Interface review of a minibinder against an RNA methyltransferase

The starting design is a helical minibinder of 94 residues, set against the strands and loops of an RNA methyltransferase from the Bacteroidota/Chlorobiota group. All structures and binding outcomes here are computed, and none is measured.

Target sequence, possibly one domain of the protein: MAYDELFADRVANTLTGLGATYDTRKMMGGLVFMVRGNMCVGVATDKETGEHRLMARIGRAAEEATRSRPGQREMAFTGRKMKDFVFVYPEGTDREEDLTFWVQSALDFVAELPPK

Starting design: MLSGKSDKELLFIFAEVMRDVVAGEPELKKDFEEAYDALKYDKEKVRRERSKYSNVQDIFQNILDAAEENDPEEAEKIRQGVEALDILVERVRQ

Structure prediction before any mutation:
């Protein structure tokens, strides 16, 4: 699975604009942005639709609170919901203010985690 | 108690449980296979790439948490696999 480099650049710029320092790793079939050693956000291309998608680690409470936002989808593996994570498809990330919302939400959650 | 088992026994438990869990998810399967191979053949990589393997542990913990809410019998099997992984990673890190 590949990722869209332009979308990855948008995510990186958003992280920097919000004051985050990050590293990147290729994992889960895409590019994952690590903040203080914790998975924060990631980008990958959806194989079935060809759309880029954001993975955001926002925590269970924020996952539940954001279910009505455009483009938000549950993140599940093997039919098991990943409660701390969401996927966000382009209708939820195409506007810069919407992308910033998701990235800030992930930074807020990760800030509460111990550094790794 | 899994904490009393050898690395070889823990690797077997991890593989037996998780291989089925990841079977339908190619990207998760890749992450599983890399973790298994590193724990078996290249423990220095697990030590060196600390954040990567901590995040693999977090992924499998989230799968366990979901299973506990939906299927307690399946969750018990998955818990053993997650515990085996956690012990192996801890032993590598000393």
């Amino acid at each position: 699975m590949a990722y869209d480099e332009l979308f990855a650049d948008r995510v990186a710029n958003t992280l920097t604009g919000l004051g985050a320092t990050y590293d990147t790793r290729k994992m889960m079939g895409g590019l994952v942005f690590m903040v203080r050693g914790n998975m924060c956000v990631g980008v990958a291309t959806d194989k079935e639709t060809g759309e880029h998608r954001l993975m955001a680690r926002i925590g269970r409470a924020a996952e539940e609170a954001t279910r009505s936002r455009p483009g938000q989808r549950e993140m599940a593996f093997t039919g098991r919901k990943m409660k701390d994570f969401v996927f966000v498809y382009p209708e939820g990330t195409d506007r810069e203010e919407d992308l910033t919302f998701w990235v800030q939400s992930a930074l807020d959650f990760v800030a509460e985690l111990p550094p790794k | 108690m899994l904490s009393g088992k050898s690395d070889k026994e823990l690797l077997f438990i991890f593989a037996e449980v998780m291989r089925d869990v990841v079977a339908g998810e190619p990207e998760l399967k890749k992450d599983f296979e890399e973790a298994y191979d590193a724990l078996k053949y290249d423990k220095e990589k697990v030590r060196r790439e600390r954040s990567k393997y901590s995040n693999v542990q977090d992924i499998f913990q989230n799968i366990l948490d979901a299973a506990e809410e939906n299927d307690p019998e399946e969750a018990e099997k998955i818990r053993q696999g997650v515990e085996a992984l956690d012990i192996l990673v801890e032993r590598v890190r000393q």

The binder's fourth helix supplies most of the interface. Its N55, I59, N62 and I63 lie across target methionines M28, M34, M39 and M82. D58 forms salt bridges with target R57 and K116, and E69 with target R60 and K83. Alongside, E25 and the second helix meet the target loops bearing F77, T78 and M28, while the fifth helix reaches target R80. Each candidate is built on the incumbent, the best design so far, and judged against it. Residues belong to the binder unless marked as the target's.

D31E+A66V: a worse binder, by prediction. In the incumbent, D31 hydrogen-bonds to the backbone of target M28, and A66 rests against target R80 and K81. The candidate cannot be placed reliably on the target, so contacts cannot explain the loss or assign it to either edit. The starting design stays.

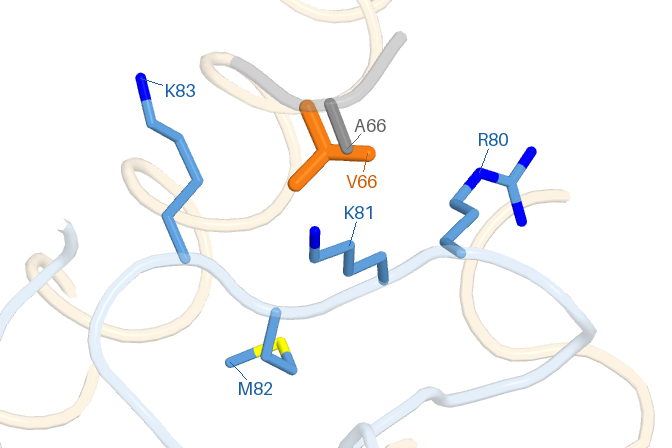
A66V beside target R80, K81, M82 and K83, with the old side chain gray, the new one orange and target residues blue. These views use one predicted model apiece and draw its polar contacts as dashes; only those that persist from model to model count as bonds in the text.

Assuming the binder acquires D31E+D58G, the complex is expected to be far less stable, and the pair is dropped. Here too the binding geometry is uncertain. Glycine cannot reproduce the salt bridges from D58 to target R57 and K116, and it tends to loosen helices. Both are plausible costs, though D31E may contribute.

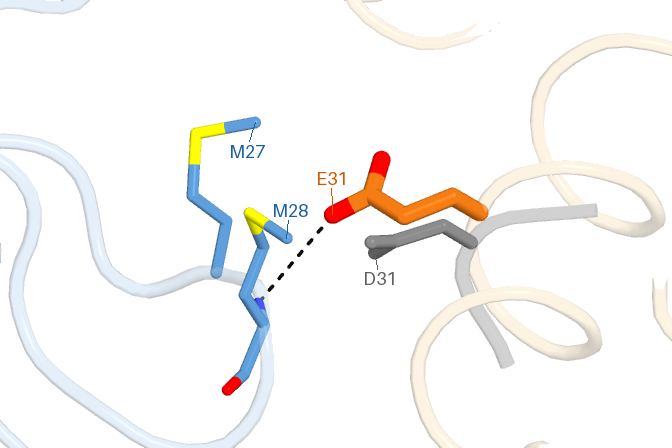
D31E next to target M27 and M28.

Basically, E25D+N62A leaves predicted binding about where it is. The shorter D25 keeps target F77 but loses the packing and backbone hydrogen bond that E25 makes with target T78. Alanine at 62 touches target M82 as asparagine does, and I59 gains contact with target F77. Small losses and gains may cancel. The incumbent is unchanged.

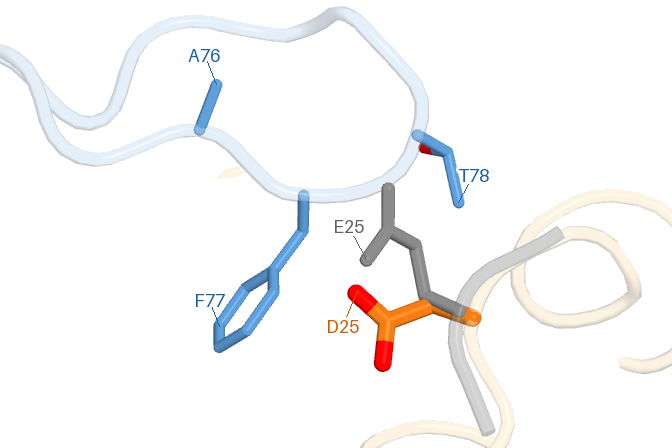
E25D beside target A76, F77 and T78.

On this prediction, A66D would make binding much stronger. Aspartate keeps alanine's contacts with target R80 and K81, adding a hydrogen bond to the backbone of target K81 and a salt bridge with target K83. Nearby, D71 pairs with target R80. A short acidic side chain seems well matched to this basic loop, engaging both its backbone and its charge. The candidate becomes the incumbent.

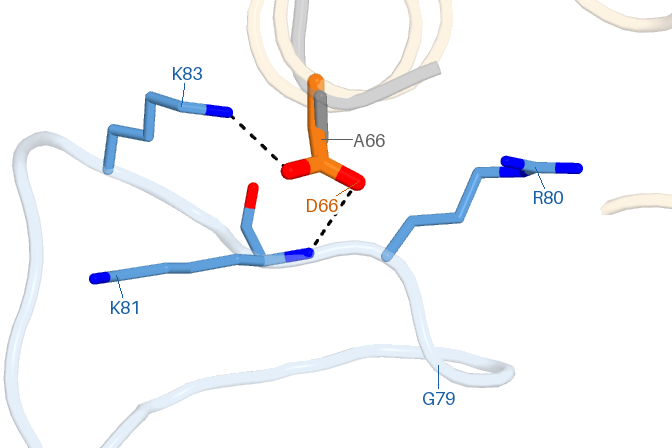
A66D beside target G79, R80, K81 and K83.

L28I+N55G: a better binder in the model. Isoleucine preserves leucine's contact with target F77. Glycine gives up the hydrogen bonds from N55 to the backbone of target G37 and M39, and only grazes target M27 and M39. Meanwhile S51 meets target M34 and K52 meets target R25 and M27, while I63 and I78 leave target R80. Removing the side chain may let the helix settle differently, but neither edit is tested alone. Both are carried forward.

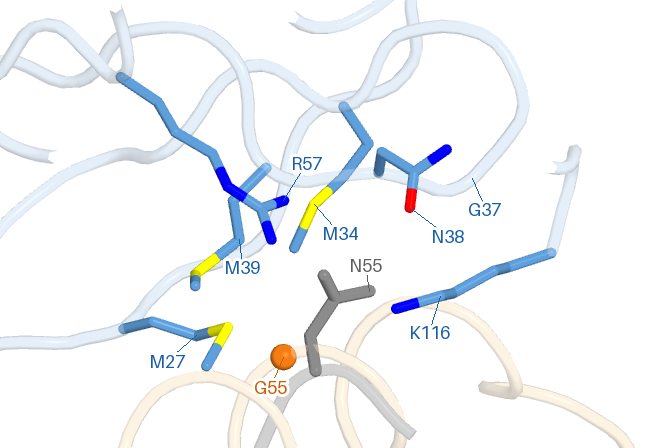
N55G among target M27, M34, G37, N38 and M39.

If the binder acquires E25K, the modelled complex is less stable. Lysine still lies against target F77 and T78, but the hydrogen bond to the latter's backbone disappears. It also brings positive charge toward a loop already rich in it. Since the earlier candidate with D25 loses that bond without an overall penalty, charge may matter more. E25 stays.

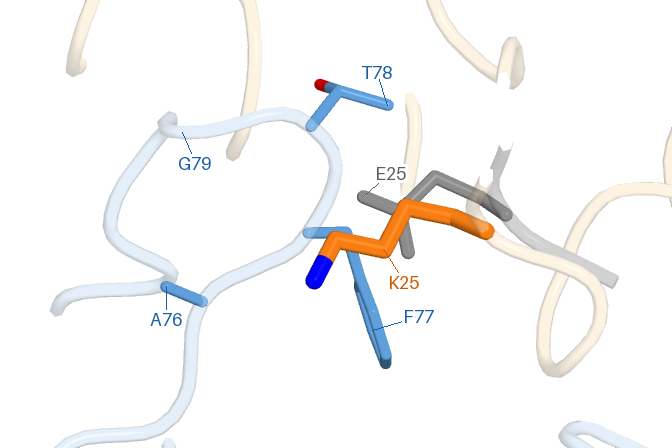
E25K beside target A76, F77, T78 and G79.

In short, E25Q+E27Y pushes predicted binding downward. Q25 retains the packing on target F77 and T78 without the backbone hydrogen bond. Y27 keeps a main-chain hydrogen bond with target G29, but trades the incumbent's salt bridge to target R53 for packing against target M1 and R53. Removing both acids probably weakens attraction to this basic surface. Neither edit is kept.

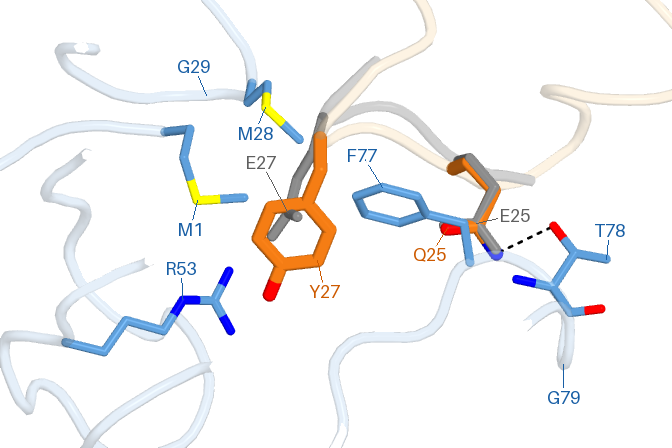
E27Y and E25Q with target M1, G29, R53, F77 and T78.

By this prediction, V21L would make binding little different. Valine, on the first helix, only brushes target T78, and leucine does the same. I63 regains contact with target R80 to no evident benefit. Position 21 seems too peripheral for the extra carbon to matter, and the incumbent stands.

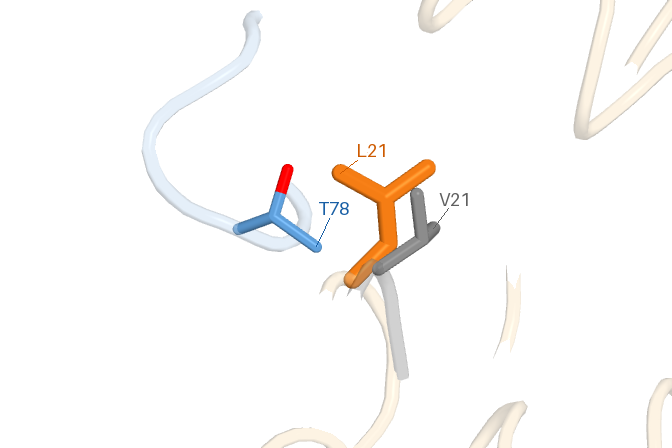
V21L near target T78.

D58P+A67D: a far worse binder, as computed. Proline touches target R57 and F85 but forfeits aspartate's salt bridges to target R57 and K116, and E69 loses its pairing with target R60. D67 forms a salt bridge with target R80, which alanine hardly reaches, yet this does not rescue the pair. Lost charge and a proline within the main binding helix are the likely costs. Both edits are discarded.

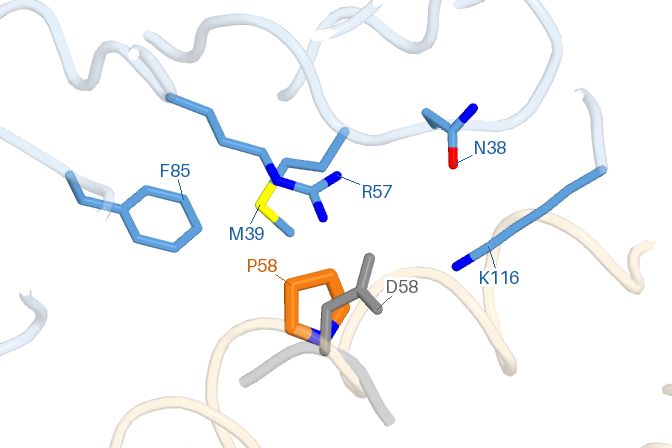
D58P among target M39, R57, F85 and K116.

Assuming the binder takes on K52L+N62A, the complex is predicted to be more stable. Leucine stays against target R25 while releasing target M27, and E34 and E49 now form salt bridges with that arginine. Removing the neighbouring lysine's positive charge plausibly makes room for those pairings. A62 keeps target M82 but not target F85, and I28 gains target M28. N62A also appears in an earlier neutral pair, which hints at K52L without isolating it. This candidate is the new incumbent.

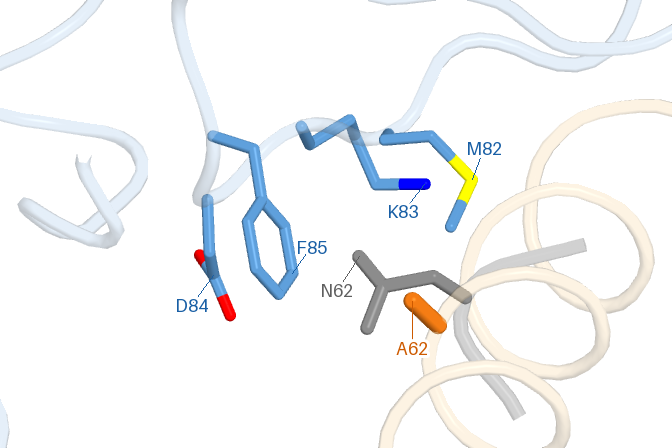
N62A beside target M82, K83, D84 and F85.

Basically, D31I+L52Q pushes modelled binding sharply downward. Isoleucine contacts target M27 and M28 but cannot make aspartate's hydrogen bond to the backbone there. Glutamine only skims target R25, K26 and M27, and the salt bridges from E34 and E49 to target R25 vanish. Neighbouring polar anchors thus fail together, which may explain the size of the drop. The incumbent holds.

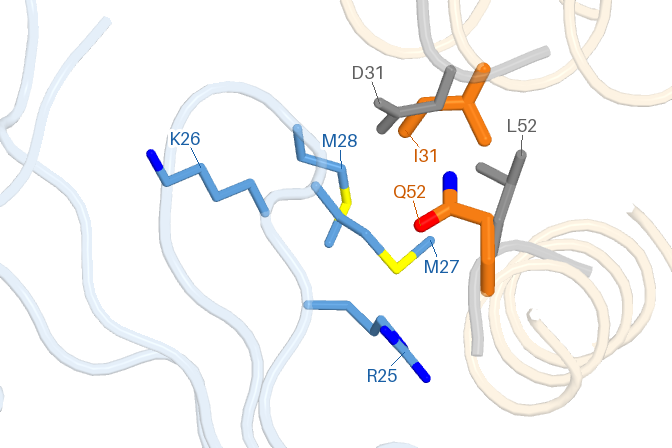
D31I and L52Q with target R25, K26, M27 and M28.

On this prediction, E27Q+G55V would leave binding much the same. Glutamine gives up a salt bridge with target K47, instead hydrogen-bonding to target G29 and R53 and touching target F77. Valine nestles among target M27, M28, M34 and M39, where glycine makes little contact, but D58 loses its hold on target M39. The added packing may simply offset the losses. The pair is not adopted.

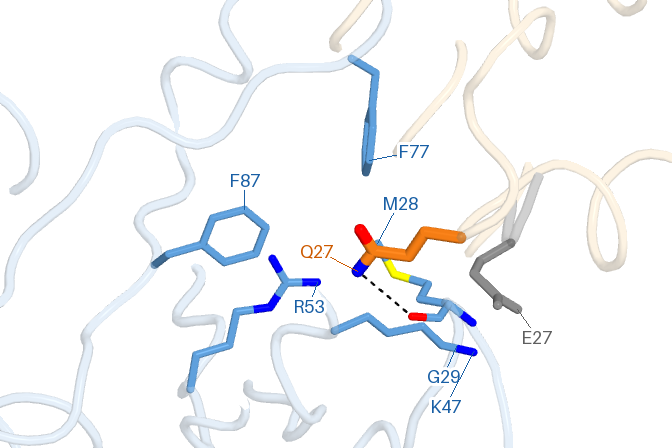
E27Q with target M28, G29, K47, R53 and F77.

D66L: a much worse binder, by prediction. Leucine still lies against target R80 and K81, but the salt bridge to target K83 is gone, as is E69's packing on that lysine. With both alanine and leucine faring far worse than aspartate, this site appears to need the carboxylate more than nonpolar contact. D66 is retained.

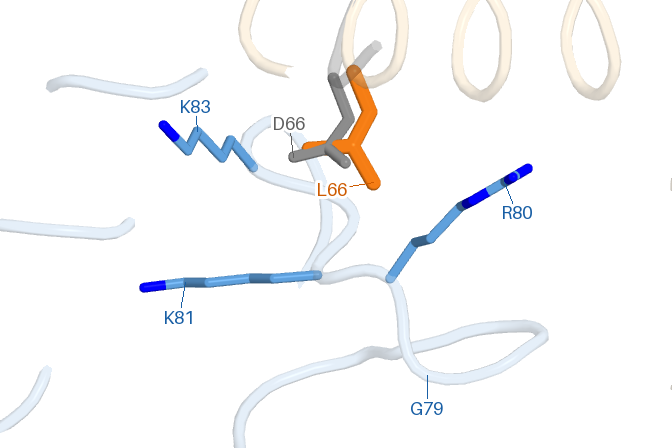
D66L beside target G79, R80, K81 and K83.

Should the binder acquire E25D+E27D, the complex is expected to be about as stable as before. D25 again keeps target F77 and lets go of target T78. D27 preserves glutamate's contacts with target M28 and G29 and its salt bridge with target K47. These positions seem to tolerate shortening when the negative charge remains. The incumbent keeps its glutamates.

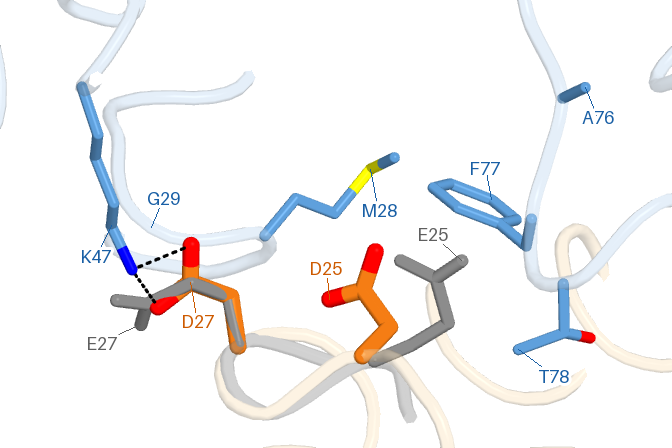
E27D and E25D with target M28, G29, K47, F77 and T78.

Overall, I28M+E34W moves predicted binding downward. The binder's new methionine touches target F77 but loses isoleucine's contact with target M28. Tryptophan removes the salt bridge from E34 to target R25 and finds no lasting partner in exchange. Either loss could account for the decline, despite new contacts elsewhere, such as L52 with target M27. The candidate is set aside.

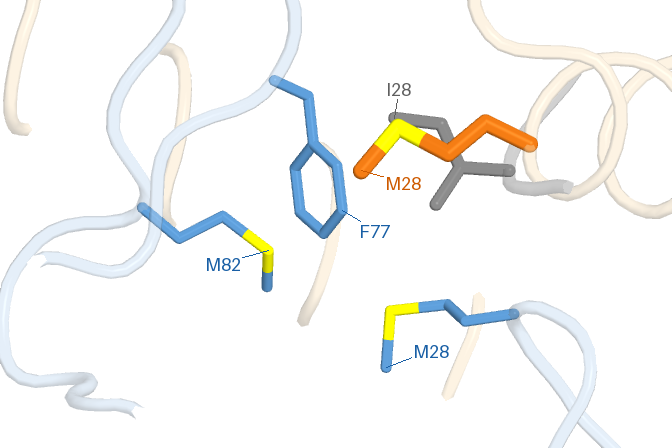
Binder edit I28M among target M28, F77 and M82.

As modelled, L52Y+I59Q would make binding weaker. Tyrosine keeps target R25 and adds target M27, but E34 no longer pairs with the arginine. Glutamine keeps isoleucine's neighbours, target M28 and M39, and reaches target M82, which I63 releases. A polar amide probably suits this methionine patch poorly, though the bulkier tyrosine may share the blame. Neither edit goes forward.

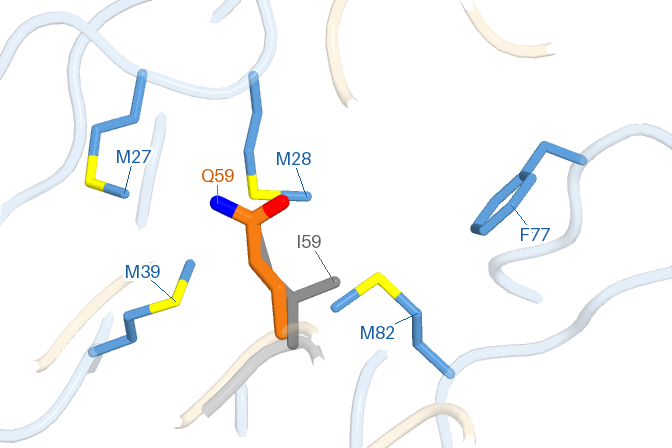
I59Q among target M27, M28, M39, F77 and M82.

I28F+D31Y: a far worse binder in the model. Phenylalanine contacts target M28 and F77 just as isoleucine does. Tyrosine lies against target R25 and M27 without aspartate's hydrogen bond to the backbone of target M28. Farther away, D66 loses its contact with target R80 and its salt bridge with target K83, suggesting that the rings shift how the binder sits. The incumbent remains.

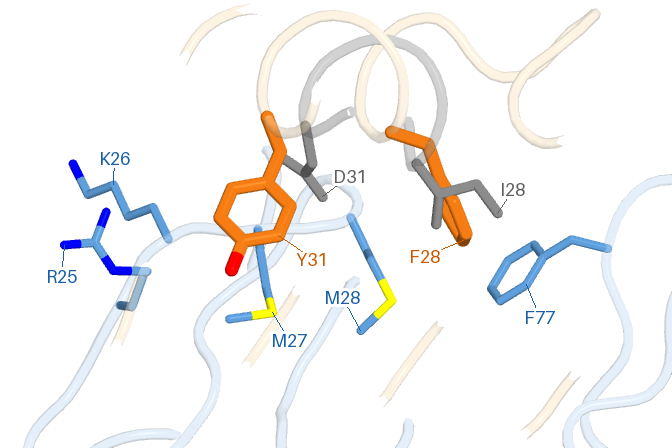
D31Y and I28F with target R25, M27, M28 and F77.

The best design overall carries L28I+K52L+N55G+N62A+A66D. It is predicted to bind far better than the start, and its interface is modelled with confidence.

Final design: MLSGKSDKELLFIFAEVMRDVVAGEPEIKKDFEEAYDALKYDKEKVRRERSLYSGVQDIFQAILDDAEENDPEEAEKIRQGVEALDILVERVRQ

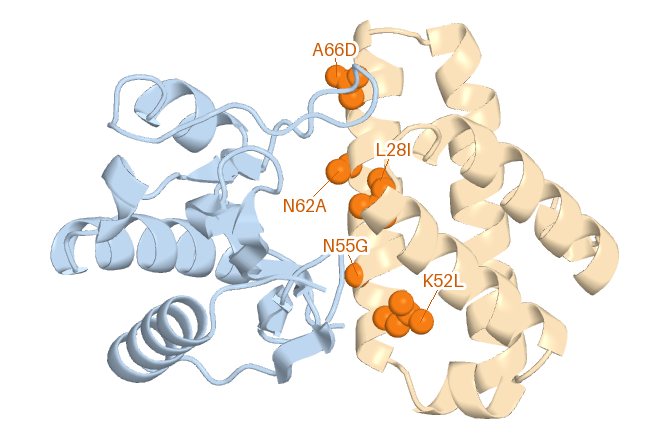
The whole final complex, with the target pale blue, the binder pale orange and side chains that differ from the start as orange spheres.

The predictions favor a nonpolar centre surrounded by acids. The clearest preference is aspartate at 66, facing the target loop from R80 to K83. D58, paired with target R57 and K116, and D31, bonded to the backbone of target M28, also look important, although they are only changed alongside other edits. Positions 25 and 27 do best as acids, of either length. E34 and E49 at target R25, E69 at target R60 and K83, and D71 at target R80 complete the modelled rim.

In the centre, the favored design sets I28, I59 and I63 against target M28, M39, F77 and M82, with a small alanine at 62 and an uncharged leucine at 52 beside target R25. Position 55 takes glycine, and valine is tolerated in the one pairing tried. The predictions argue against lysine at 25 and nonpolar residues at 66. Less directly, from paired edits, they disfavor glycine or proline at 58, larger side chains at 31, tryptophan at 34 and glutamine at 59. Extra packing is not expected to improve binding when it costs a salt bridge to this basic surface.